User: The site on dTDP-4-dehydrorhamnose reductase, from the Terrabacteria group, mixes arginines and other polar groups with hydrophobic patches. How can a 74-residue minibinder cover the greasy parts while satisfying the charges?

Target: MKILLLGASGYVGGALWQSLSARHTVVGTCSRRAVPGLVTVDLRDEAALCALLGQGFDLVIHAAGLVDLASAEAQPALAHALNVRSVEALRTAVRDTPTKILLLSSDNVFDGTGEVYTEEDPRSPVNVYGRTKCAAEDALLGPGGHLVVRIPLVYGRSPWADRFMARFSGPVTQAQTDVVCAPVYLPSLAPALEELWDRQGLLHFAGAEVVTRFALMSRVAEALRLPTRVVPVRNDDVFASPRRPKRLVLRSVHHGFLGPDVAAALADMASGSTEETT

Starting binder: MEEQIRAIFKKYLETGDMQQALRDFASLNGTLNADEGMTTEELLREMKRINEEEYDSKDVEKLVQAYRLAADGQ

Here is the predicted structure of the unmutated complex.
Amino acid sequence: MKILLLGASGYVGGALWQSLSARHTVVGTCSRRAVPGLVTVDLRDEAALCALLGQGFDLVIHAAGLVDLASAEAQPALAHALNVRSVEALRTAVRDTPTKILLLSSDNVFDGTGEVYTEEDPRSPVNVYGRTKCAAEDALLGPGGHLVVRIPLVYGRSPWADRFMARFSGPVTQAQTDVVCAPVYLPSLAPALEELWDRQGLLHFAGAEVVTRFALMSRVAEALRLPTRVVPVRNDDVFASPRRPKRLVLRSVHHGFLGPDVAAALADMASGSTEETT
Amino acid sequence: MEEQIRAIFKKYLETGDMQQALRDFASLNGTLNADEGMTTEELLREMKRINEEEYDSKDVEKLVQAYRLAADGQ
């Protein structure tokens, strides 16, 4: 396939670019800083996005945007431009073409009061980021054959913007005991999208195991023999804003695919044959 | 970016208002990422460096740790 990957310089996008480029023709983007092999485009520049789509693509993967909950809350107009208008611009640009859009959405479309969320559960966002993801979904869902995939927290190594491993760079890191999900092991994401991207509409994709952020971070530090001490905190004791949903367990009623459990993911991370060594 | 970090640290040390300082850094981070392609990790590194070189303050250390947690996950 010929794929346009928006946000290829990011944490999720970098891993997708690395994995998918081995099997497909991938044009990856970055925002403002030149990255070798990536095309610079500002997602707020709708004319530039449209011009880029003029090359012709089978699939556009939207893995870009303002993803920091606190930044979205502090700058809702910026979050809307990057997360919503960019998707609207893509939809318009591909309207009369066979190009398909795959949007990576978020479990933050839910308020976190439920035991488990499927594609049949109503959305209930409690922060600006979640509201922008709901609006981006609305721009794509319906007639047109496009795909929205909601994913939870992602963990593991990434080639460029490895914010996850950066958490372990100092002697101490904090992790919440009261924030729960079924996190996705990042290397499992590209294969999962390849299995799912011939579908249309709304899908969830999550890992097999439900864990707290504290348990996940602690098990990573132990498995990789990192010297960093993981300190338990309660999210409610640290933050008044933005609201972070505390329990976001995604499951699907449309397919049976799950990412690996944490034990399998850590075995892969700890192996001497990782693709991320340079 | 350094002058903006210094301004937020100064205001925080004068007021003690951690929630406002977190909002100010969240706004700065969003702008730097969108306009300049800077990562959250680059901002955190500069916050830590400026504190270590110019303030050496435990109160600012607590702010940096709180911002890292606020910026992490999603």

Model: A ranked series of variants lets us compare options, each against the running best. Every structure here is predicted, and each verdict on binding is computed from the modelled interface rather than measured.

User: The first trial is A26R+A71N. Binder A26, in helix 2, rests on target A70 and hydrogen-bonds through its backbone to target S71. Binder A71, in helix 4, grazes target D68.

Model: The pair is predicted to destabilize the complex greatly, and no reliable pose emerges. Arginine may be too bulky here, but neither edit can be blamed alone.

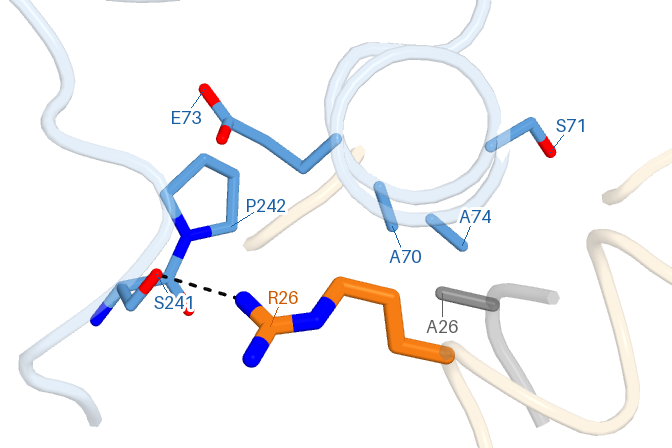
A26R near target A70, S71 and A74, with the old side chain gray, the new one orange and target residues blue. Here and below, any dashes link polar atoms that lie close in one sampled model; the description keeps to bonds found in a majority of the models.

User: What about G30Y? This helix 2 glycine lightly brushes target L66, S71, Q75 and L78.

Model: It ranks lower. Tyrosine packs against target L66, L78 and L82, but hydrogen bonds vanish from binder S27 and T31 to target Q75, and from binder N29 to target D68. The ring probably displaces its neighbours.

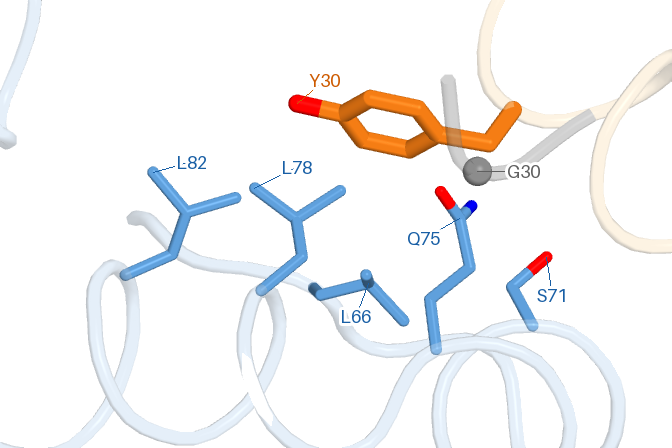
G30Y among target L66, Q75, L78 and L82.

User: And A26T alone, at the alanine against target A70 and S71?

Model: A large predicted loss follows, and the binder cannot be placed with confidence. Even threonine's modest, branched side chain seems to exceed the available space.

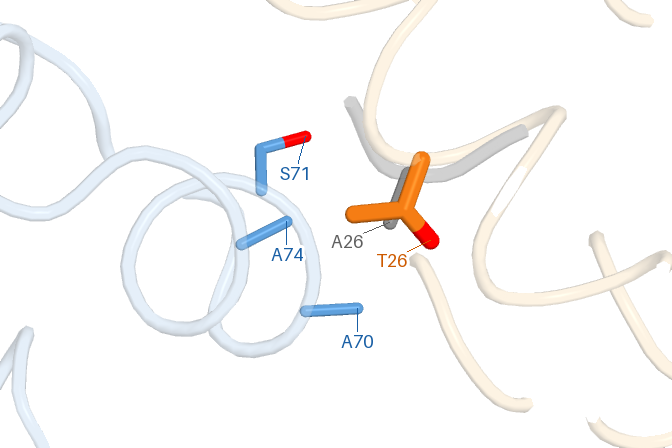
A26T beside target A70, S71 and A74.

User: M38L changes a loop methionine that just reaches target R33.

Model: The ranking is essentially unchanged. Leucine makes the same glancing contact, so the swap probably matters little to the interface.

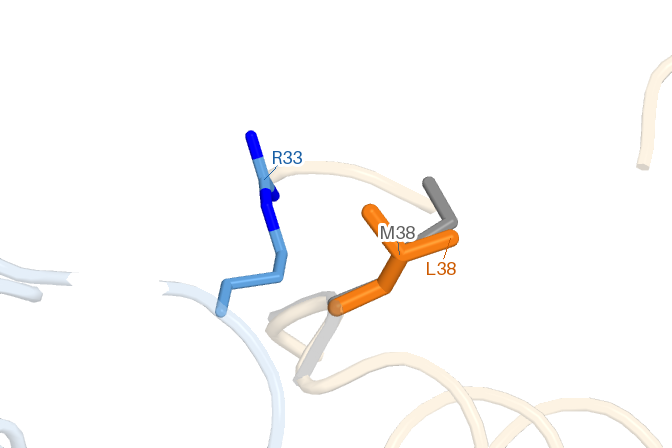
M38L beside target R33.

User: E36R reverses a helix 2 charge at the fringe of target R32 and R33.

Model: Predicted binding holds level. The new arginine also only skims those residues, and solvent may screen the repulsion expected between like charges.

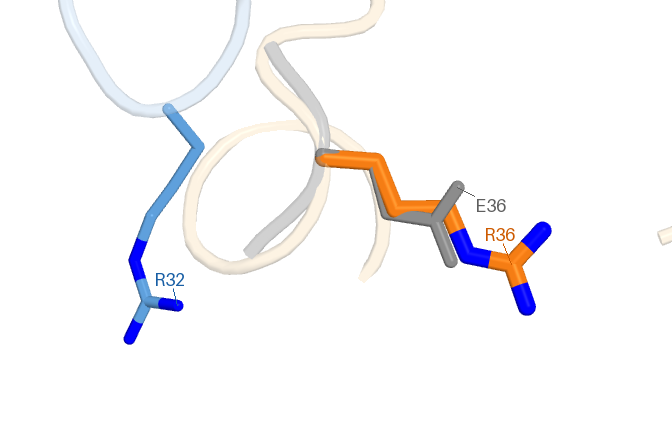
E36R near target R32.

User: How does A26L+L69R fare? Binder A26 meets target A70 and S71, while binder L69, in helix 4, lies against target Q174 and V238.

Model: It is predicted to impair binding severely, leaving no trustworthy pose. Crowding at binder position 26 would fit the earlier variants, though putting a charge into a packing contact could also contribute.

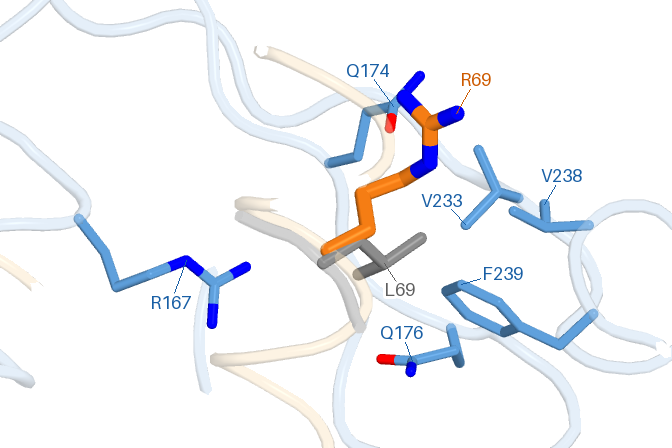
L69R, overlaid on the earlier design's pose, near target Q174, V238 and F239.

User: Consider R23Q+Q74F. Binder R23, in helix 2, grazes target A74, and the binder's terminal Q74 leans on target Y129.

Model: There is no clear predicted change. Binder Q23 still grazes target A74, F74 settles against target L153 and R163, and binder R68 picks up target R167. The new packing may simply replace the old.

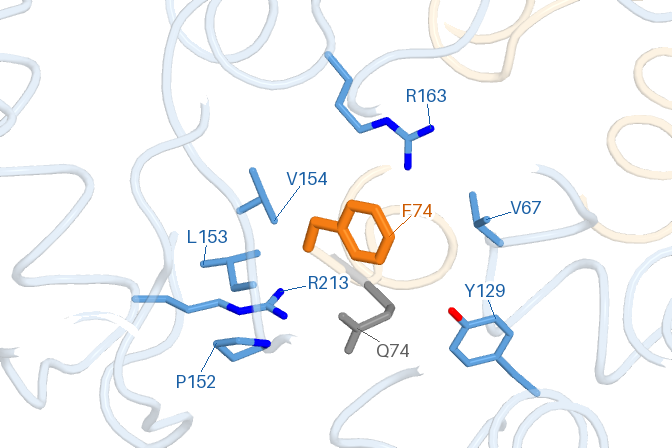
Q74F among target Y129, L153 and R163.

User: R23H+E42D edits that same arginine near target A74, plus a helix 3 glutamate salt-bridged to target R33.

Model: This pair is predicted to stabilize the complex and becomes the running best. Histidine packs against target A74, aspartate keeps the salt bridge, and binder R68 again meets target R167. A compact ring may suit the small alanine surface, or the shorter acid may hold its bridge with less flexibility; the trial cannot separate them.

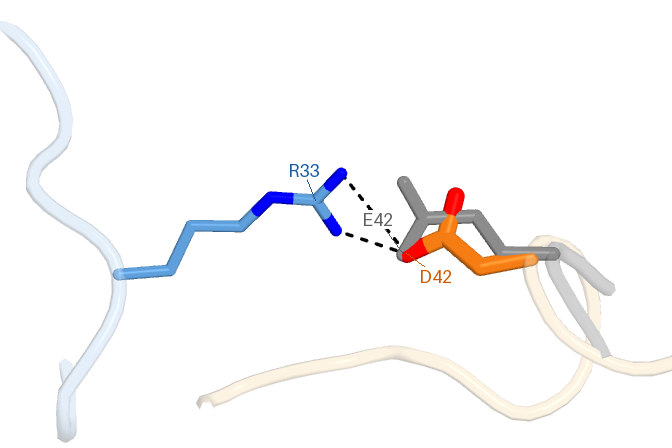
E42D beside target R33.

User: What does M38L do on this background, where methionine still only brushes target R33?

Model: It again ranks about level and is not kept. Leucine now packs against target R33, while binder Q74 loses a hydrogen bond to target Y129, perhaps an even trade.

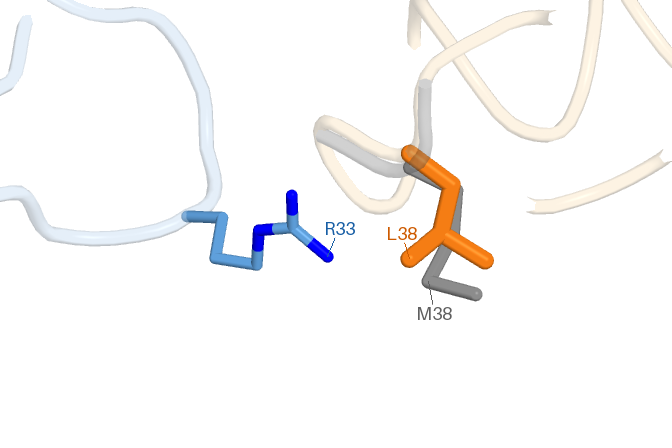
M38L next to target R33.

User: N33I replaces a helix 2 asparagine in faint contact with target S31.

Model: The edit is predicted to improve binding and is carried forward. Isoleucine rests on target L66, probably burying hydrophobic surface that the polar amide suits less well.

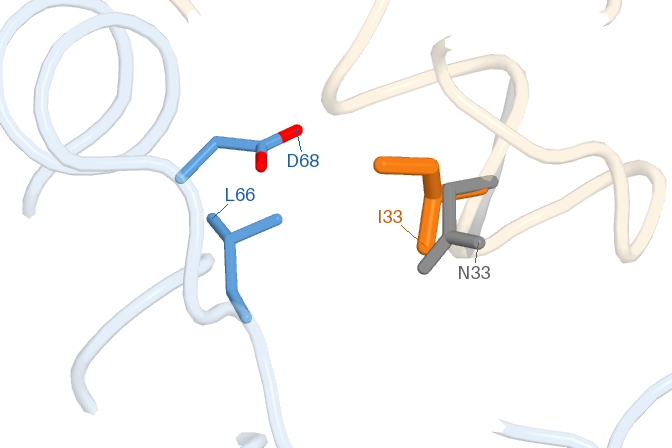
N33I near target L66 and D68.

User: And G37Y, at a loop glycine skirting target S31, R32 and R33?

Model: It ranks far lower. Tyrosine packs against target S31 and R32, so the contacts alone do not explain the drop. The loop may need a backbone shape that glycine adopts more easily.

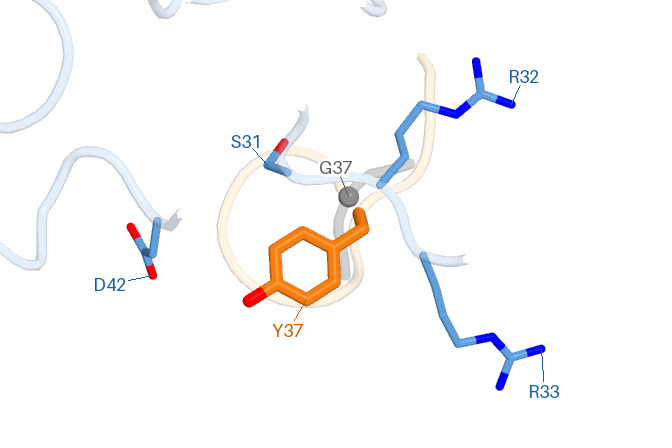
G37Y beside target S31, R32 and R33.

User: R68E changes a helix 4 arginine lying against target R167.

Model: Neither a gain nor a loss is predicted, so arginine stays. Glutamate adds a salt bridge to target R167 and a hydrogen bond to target T173. Binder Q19 and T39 also gain contacts, while binder E41 leaves target A166. The cost of stripping water from the charges may cancel their attraction.

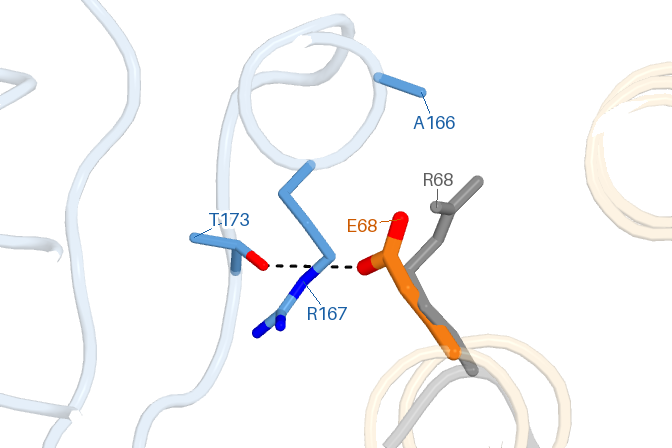
R68E near target A166, R167 and T173.

User: What of E36L+M38R? Binder E36 skims target R32 and R33, and binder M38 skims that same R33.

Model: The predicted loss is large, with no dependable pose. Removing an acid while adding a base near target arginines may cause repulsion. Yet E36R is tolerated, so charge alone is an incomplete explanation, and neither edit is isolated.

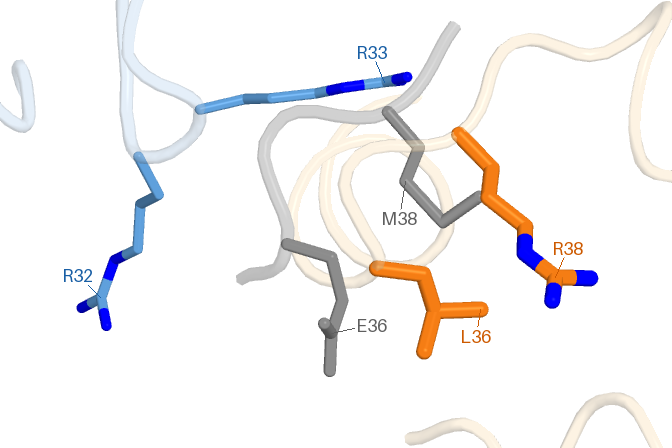
E36L+M38R, overlaid on the earlier design's pose, near target R32 and R33.

User: G30A adds a methyl to the glycine bordering target L66, S71, Q75 and L78.

Model: Predicted binding stays about the same, and glycine remains. Alanine fits against target L66, S71 and Q75, while binder Q19 and S27 gain hydrogen bonds. There seems to be room for a methyl, though not for tyrosine's ring.

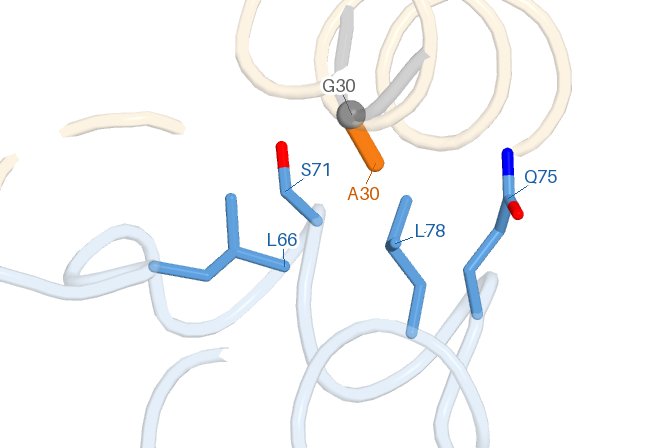
G30A among target L66, S71, Q75 and L78.

User: How about Q74T? In the running best, this glutamine touches target P152, and its backbone hydrogen-bonds to target R213.

Model: It ranks alongside the running best and is not adopted. Threonine lies against target L69, N108 and Y129, and binder Q19 bonds to the target backbone at V238 and A240. As with phenylalanine, the tail appears to find a comparable arrangement.

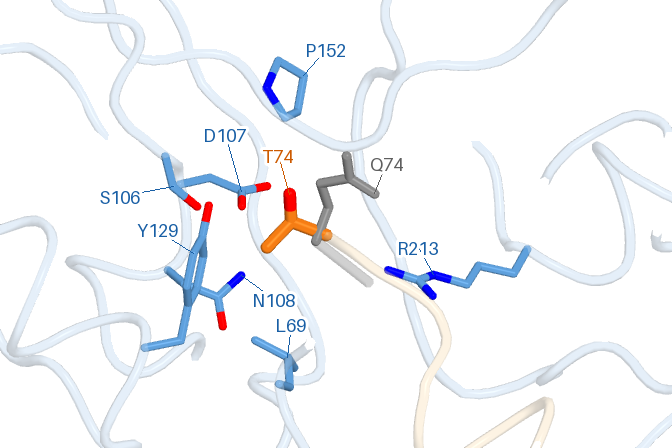
Q74T among target L69, N108 and Y129.

User: A26G removes the methyl resting on target A70, at the residue whose backbone bonds to target S71.

Model: This is a predicted gain and gives the new running best. Glycine keeps the backbone bond, binder Q19 bonds to the target backbone at A240 and S241, and binder Q65 meets target Q174. Hydrogen bonds are lost from binder N29 to target S71 and from binder G73 to target R213 and R244. Since every variant with a larger residue here ranks far lower, glycine plausibly lets the helix seat more comfortably.

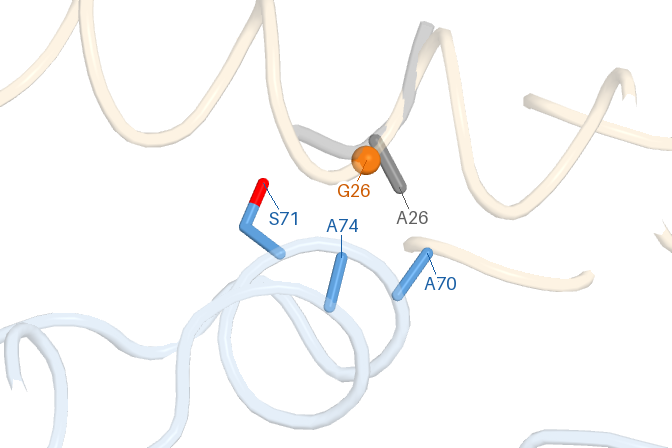
A26G beside target A70, S71 and A74.

User: Which design ranks highest overall?

Model: The one carrying R23H+A26G+N33I+E42D, which ranks far higher than the start and has a confidently predicted interface.

Its sequence: MEEQIRAIFKKYLETGDMQQALHDFGSLNGTLIADEGMTTEDLLREMKRINEEEYDSKDVEKLVQAYRLAADGQ

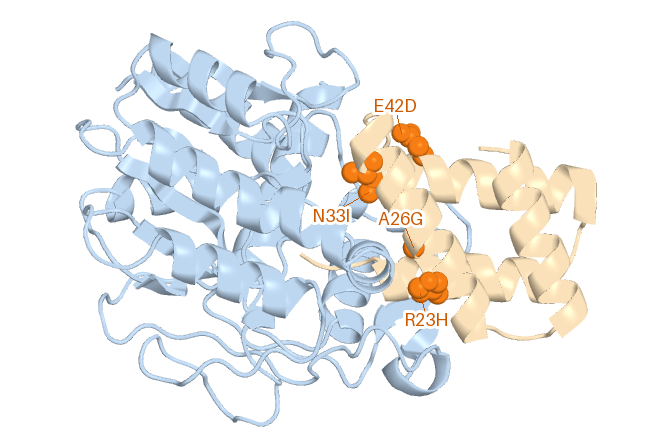
The whole final complex, with the target pale blue, the binder pale orange and side chains that differ from the start as orange spheres.

User: So what does this target want from a binder?

Model: The predictions favor a closely seated helix 2, with glycine at binder position 26, glycine or alanine at 30, and hydrophobic isoleucine at 33 against target L66. Histidine at 23 and aspartate at 42 are favored as a pair, facing target A74 and R33 respectively.

In the final model, binder acids also meet other target arginines, D35 pairing with R44 and D72 with R167 and R213. Binder N29 and T31 hydrogen-bond to target D68 and Q75, while nonpolar binder L22, L69 and A70 cover target F239. No single edit tests those roles.

Binder positions 68 and 74 tolerate the alternatives tried, and new contacts there bring no predicted gain. The predictions argue against anything larger than alanine at 26, tyrosine at 30 or 37, and the combination E36L+M38R beside the target's arginine-bearing loop.